Redesigning a nanobody against a HigA antitoxin

The target is a HigA family antitoxin from Actinomycetes, the neutralizing partner in a bacterial toxin-antitoxin pair. The site is a mostly helical surface that mixes hydrophobic and charged side chains, flanked by loops.

Target sequence: MSDFAPIHPEEILATEFLAPLGINPYKLAQATHLDQTRIGQIIKGQRAVTATTALRLSRALGTSEMFWVNLQSRYDTEVAKESEHADLDSITPLVCAADEVAPTVKVSTKVARKPNLLRHK

Starting nanobody: QVQLQESGGGLVQAGSSLRLACAATGSTGKMRTAGWYRQAPGKQRGMVAIILEEGFIDYADSVKGRFTISRDNAKNTVYLQMNSLKPEDTATYYCHASFLAPGRSYRDGDHYWGQGTQVTVSS

Predicted complex (target, then binder):
Amino acid sequence: MSDFAPIHPEEILATEFLAPLGINPYKLAQATHLDQTRIGQIIKGQRAVTATTALRLSRALGTSEMFWVNLQSRYDTEVAKESEHADLDSITPLVCAADEVAPTVKVSTKVARKPNLLRHK
Amino acid sequence: QVQLQESGGGLVQAGSSLRLACAATGSTGKMRTAGWYRQAPGKQRGMVAIILEEGFIDYADSVKGRFTISRDNAKNTVYLQMNSLKPEDTATYYCHASFLAPGRSYRDGDHYWGQGTQVTVSS
């Protein structure tokens, strides 16, 4: 297990973009066409980066279009894995790993049995 | 304490390749993130490529498909392979890296710049 905490998107924003490029929060708000309150919340880690905010950051900072949303998604996933580890480990897969042999596929060909309880109406 | 040293710059003709390296010395931790930035005379410094821990990578649109960032964590070194170089790529290239300090968050961690290496691409 890594001892590293997941990197929050606002940490990347602050250390890889704002500080190195000399961009203060006011300049960022103007470039993204977002109000300073939203920018401040994002920089402080109090607000997640939504898709629309991510696009505005991409245009203002010169990253790829998907960079910020992917970074947010990665962070959220890692946090969820840490907080829900025991429950996630208790999940029994409904499908086998891709290394299963062909006979398993043949056994599963009867999966198309749908319940007739939906024939009511 | 930590020093970043860029190498591999030079004067080349358009269409050529160069490989930049940025080696860290004096580090007491692991390199968590690294990036390459460039600045041409009279222009603002801009991001070229960034690599986060676990290999999360991004590129500026102007270099995508031509440049490749990579790193060797055992050597605390980050690389930039630059193919199909254009005169527009002429700039001073700077390495930036952050290092994990014990017990500190990424935002409060130590980050450093190299002194820069010149890349000049003639037509």

Residues are numbered sequentially along each chain, not by an antibody scheme. All structures and changes in binding were computational predictions, and none was checked by experiment.

The first design introduced S105Y in the nanobody's CDR3, and predicted affinity fell. Ser105 had only grazed target Glu11, and tyrosine found no lasting partner. The neighbouring nanobody residue, Tyr106, also lost its packing against target Ile7 and Ile12.

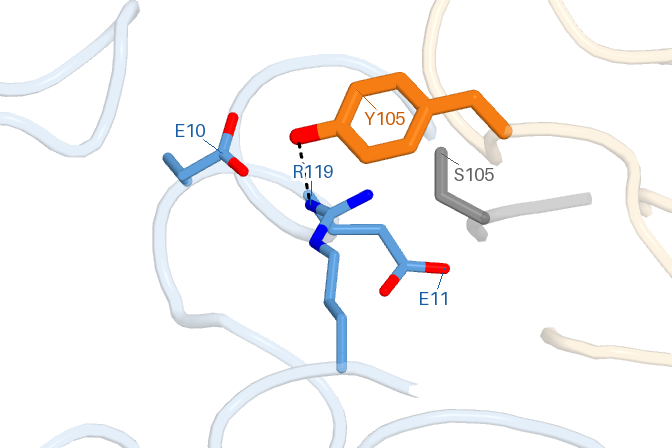
S105Y near target Glu10, Glu11 and Arg119, with the old side chain gray, the new one orange and target residues blue. Only one of the repeated predictions is pictured each time, with dashes for its possible hydrogen bonds; the text goes by what most predictions agree on, which may be fewer bonds.

With Y106L, also in CDR3, predicted affinity rose. Tyrosine had lain against target Ile7, Glu11, Ile12 and Thr15 and hydrogen bonded to Thr15 and Glu16. Leucine held only target Glu11, through packing and a backbone hydrogen bond, while nanobody Lys30 gained a salt bridge to target Asp3. The contacts do not readily explain the gain, but this became the best design so far.

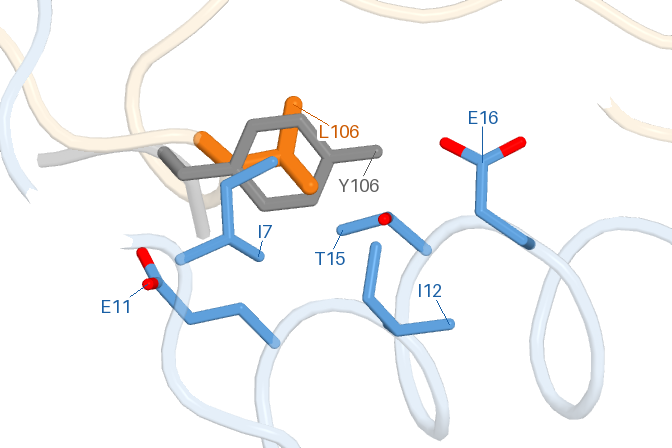
Y106L beside target Ile7, Glu11, Ile12, Thr15 and Glu16.

The CDR2 substitution L52S scored far below the Y106L design. Leucine had packed against target Ile12 and Phe67, whereas serine merely brushed Ile7, and nanobody Glu53 lost its salt bridge to target Arg74. A small polar side chain probably covers this hydrophobic patch poorly.

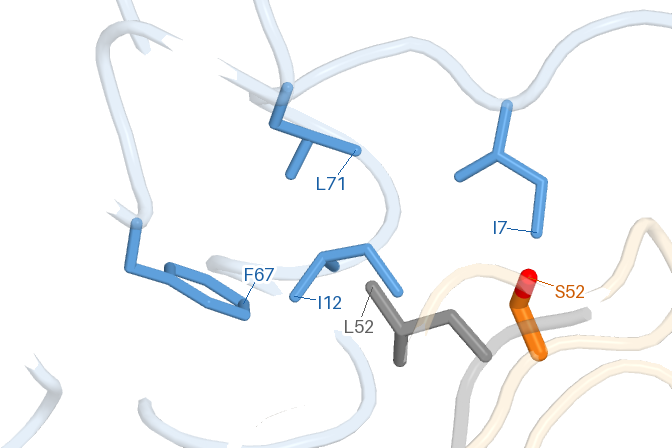
L52S among target Ile7, Ile12, Phe67 and Leu71.

Combining H96G/S105H/L106K in CDR3 decreased predicted affinity. Glycine removed the hydrogen bond from nanobody His96 to target Glu16, His105 made no steady contact, and Lys106 hardly reached target Glu11. The loss cannot be assigned to any one substitution.

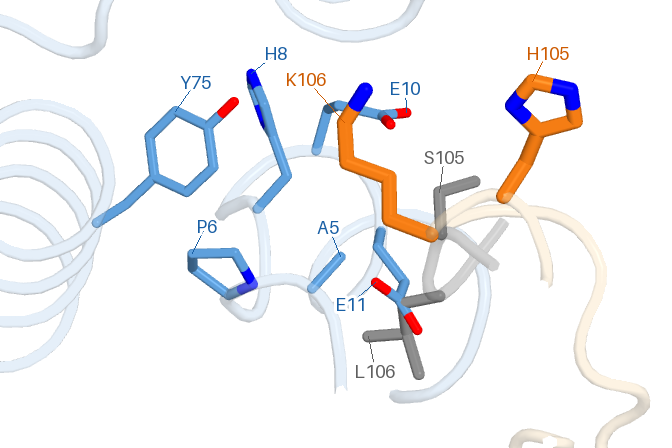
L106K and S105H near target His8, Glu10 and Glu11, with the old binder overlaid on the new pose.

The CDR2 design I50Y/D58L/Y59H was expected to be a weaker binder. Tyr50 added packing against target Ile12 and Glu16, but Leu58 gave up aspartate's hydrogen bonds to target Ser64, and His59 lost tyrosine's faint contact with that loop. The added packing may not have repaid the missing bonds.

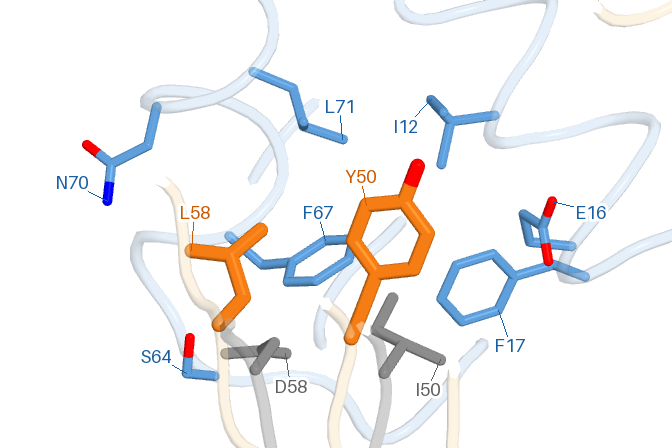
D58L and I50Y with target Ile12, Glu16, Ser64 and Phe67.

Predicted affinity fell with D58S/L106Q. Gln106 added hydrogen bonds to target Thr15 and Glu16, while Ser58 kept contact with target Phe67 but lost Ser64. Being polar was apparently not enough to reproduce aspartate's bonds, though the two substitutions were not separated.

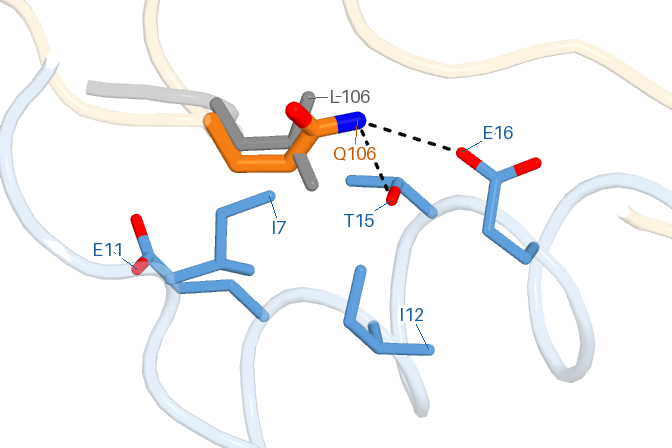
L106Q beside target Glu11, Thr15 and Glu16.

L100I in CDR3 left predicted affinity about the same and was not kept. Leucine and isoleucine both rested against target Phe4, consistent with their similar size and hydrophobicity.

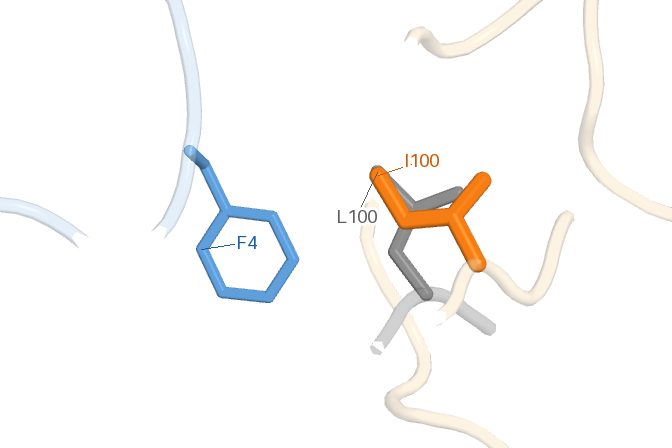
L100I next to target Phe4.

The design I50P/Y59P/L106V scored far below the best design so far. Pro50 still met target Phe67 and Pro59 stayed peripheral, but Val106 lost the backbone hydrogen bond to target Glu11. Nanobody Asp58 also lost its bond to the backbone of target Ser64. Proline restricts the backbone and lacks an amide hydrogen, so the pair may have distorted CDR2.

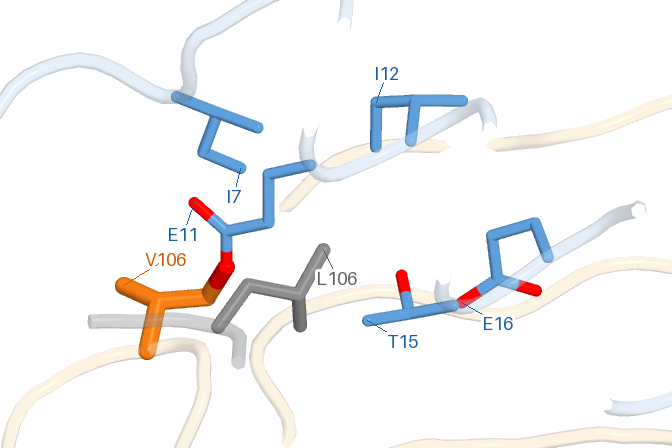
L106V with target Ile7, Glu11 and Thr15.

In CDR1, R32M lowered predicted affinity. Methionine preserved the packing against target Phe4 and Ile7, but not arginine's hydrogen bond to the backbone of target Ala5. Its side chain has no hydrogen bond donor, which plausibly explains the cost.

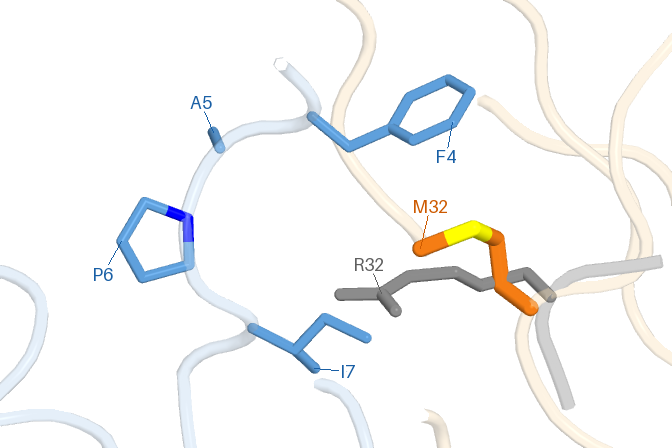
R32M along target Phe4, Ala5, Pro6 and Ile7.

On its own, D58F made predicted affinity fall sharply. Phenylalanine lay against target Phe67 and Leu71 but could not replace the hydrogen bonds to the side chain and backbone of target Ser64. This suggests that a carboxylate meeting the loop is worth more here than extra hydrophobic contact.

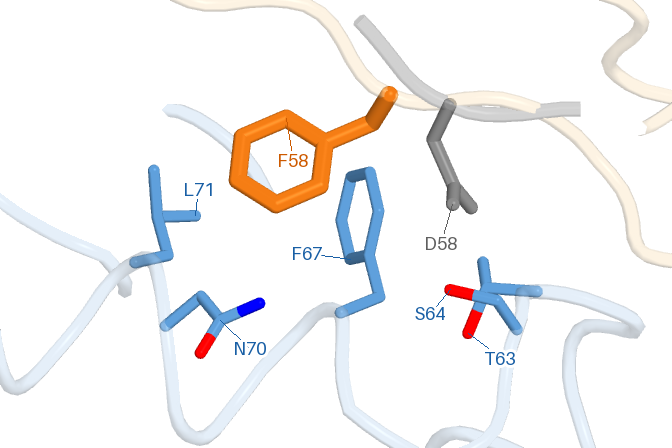
D58F near target Ser64, Phe67 and Leu71.

Predicted affinity increased with T33A/E53D, spanning CDR1 and CDR2. Ala33 packed against target Glu16 where threonine had hydrogen bonded, and nanobody Ser98 picked up a bond to that glutamate. The shorter Asp53 kept the salt bridge to target Arg74. Either substitution could be responsible, and both joined Y106L in the best design so far.

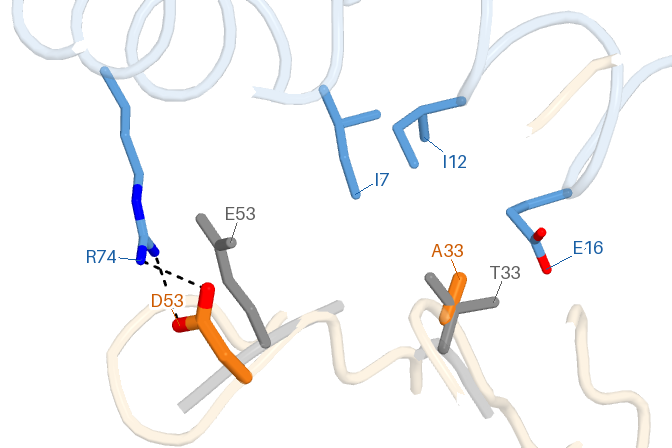
T33A and E53D with target Ile7, Ile12, Glu16 and Arg74.

Built on that design, R32S/S98D/L106V was expected to be a much weaker binder. Ser32 lost arginine's hold on target Phe4 and Ala5, and Val106 lost the backbone bond to target Glu11. Asp98 bonded to target Thr15 instead of Glu16 and put a negative charge beside that glutamate. Repulsion and lost contacts may both have contributed.

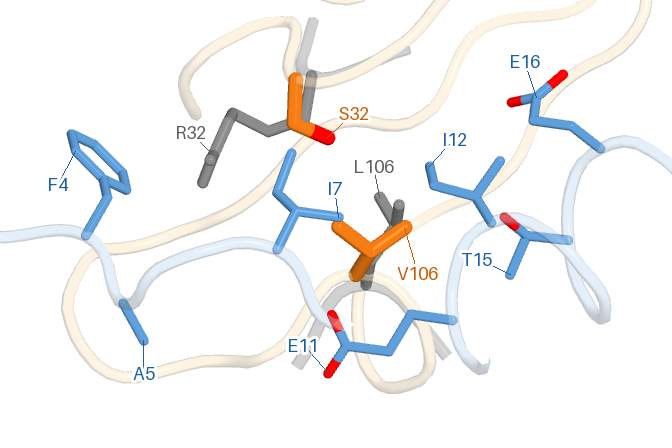
L106V and R32S near target Phe4, Ala5, Ile7 and Glu11.

K30F/D58I scored below the best design so far. Phe30 met target Phe4 much as lysine had. Ile58 packed against target Phe17, Thr63 and Phe67 but lacked the hydrogen bonds to Ser64, a likely cost given the D58F result.

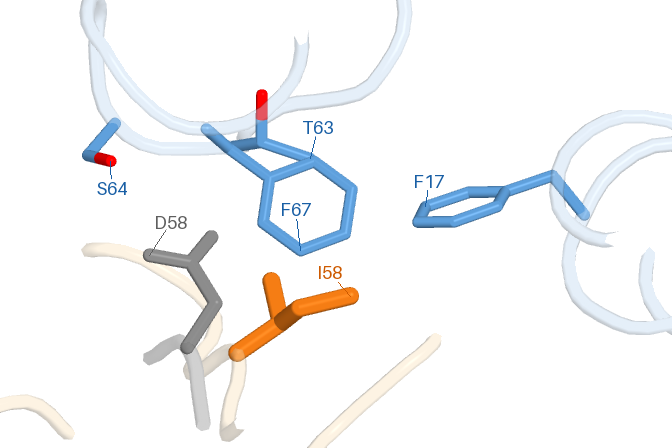
D58I among target Phe17, Thr63, Ser64 and Phe67.

With K30R/F56I/S98T, predicted affinity was essentially unchanged, and the set was not carried forward. Arg30 maintained the contact with target Phe4, and Thr98 the hydrogen bond to target Glu16. Ile56 retained target Leu71 and Arg74 but let go of Phe67 and Asn70, while nanobody Glu54 gained a salt bridge to that arginine.

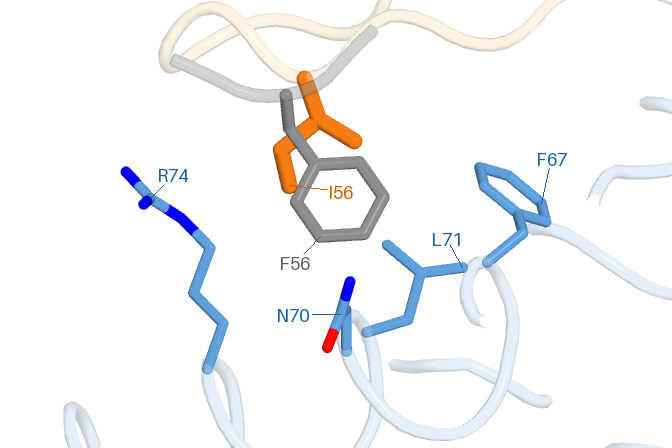
F56I facing target Phe67, Asn70, Leu71 and Arg74.

L52V/F56I/L100T scored above the best design so far and replaced it. Val52 kept target Ile12, reached Leu71 and made a backbone hydrogen bond to Arg74. Here Ile56 preserved all of phenylalanine's partners. Thr100 largely withdrew from target Phe4, while nanobody Gly103 formed a backbone-to-backbone bond with target Asp3. Smaller hydrophobic side chains may have helped CDR2 settle against the helix, but no substitution was isolated.

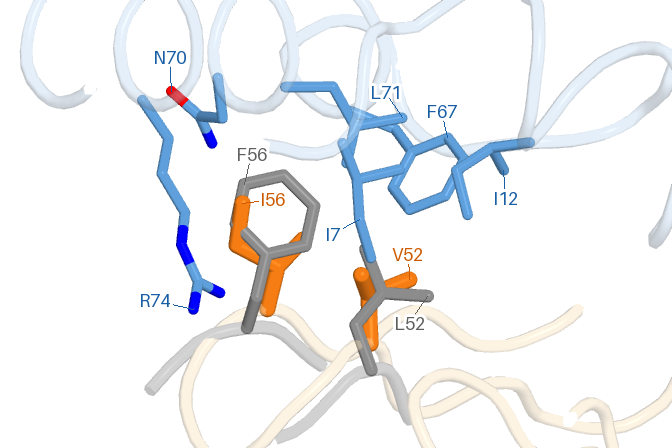
F56I and L52V with target Ile12, Phe67, Leu71 and Arg74.

K30S/A33V/R104I scored about level with that design and was not kept. Ser30 still met target Phe4, Val33 added target Ile12 to alanine's contact with Glu16, and Ile104 skimmed target Ala5 just as arginine had.

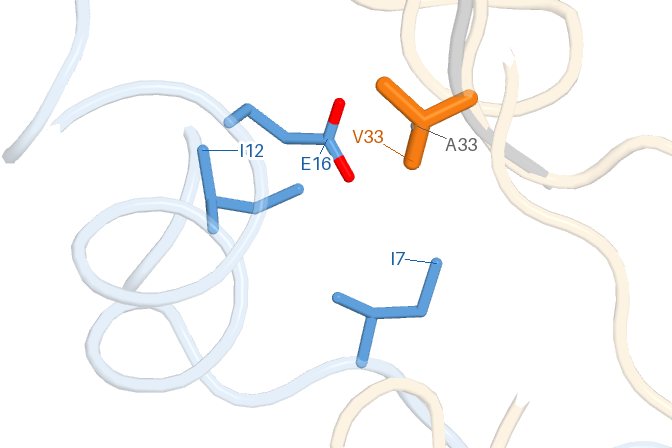
A33V near target Ile7, Ile12 and Glu16, with the old binder overlaid on the new pose.

The best design overall carried T33A/L52V/E53D/F56I/L100T/Y106L. It was expected to be a much stronger binder than the starting nanobody, and its interface was modelled with confidence.

Final nanobody: QVQLQESGGGLVQAGSSLRLACAATGSTGKMRAAGWYRQAPGKQRGMVAIIVDEGIIDYADSVKGRFTISRDNAKNTVYLQMNSLKPEDTATYYCHASFTAPGRSLRDGDHYWGQGTQVTVSS

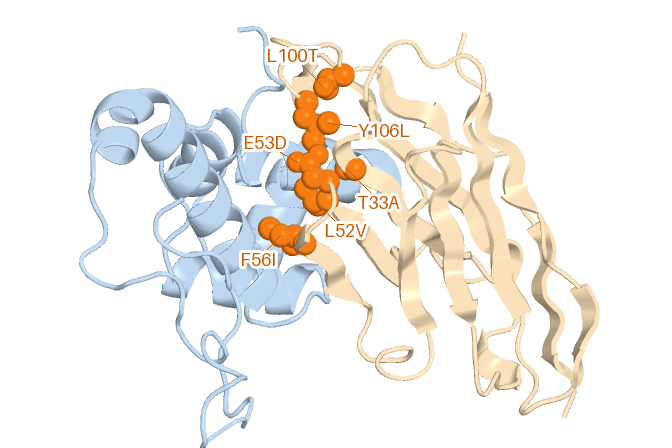
The whole final complex, with the target pale blue, the binder pale orange and side chains that differ from the start as orange spheres.

Against this target, the predictions favored a hydrophobic CDR2 surface bordered by specific polar contacts. Nanobody Ile50, Val52 and Ile56 covered the patch formed by target Ile12, Phe17, Phe67 and Leu71. Beside them, nanobody Asp58 hydrogen bonded to target Ser64, and every design that replaced it scored lower. An acidic side chain at position 53 paired with target Arg74.

Elsewhere, they favored arginine at position 32 to reach the backbone of target Ala5, and leucine at 106 against target Glu11. The best design also offered target Glu16 hydrogen bond partners at 96 and 98. Nanobody Arg107 paired with target Glu10, and framework Tyr37, Arg45 and Trp113 covered target Pro20 and Leu21, though these positions were never varied. Nanobody positions 30 and 100 appeared tolerant.

The clearest things to avoid were serine at nanobody position 52 and the loss of aspartate at 58, followed by methionine at 32 and tyrosine at 105. Prolines in CDR2 and a negative charge beside target Glu16 also looked unfavorable, although that evidence came only from combined substitutions.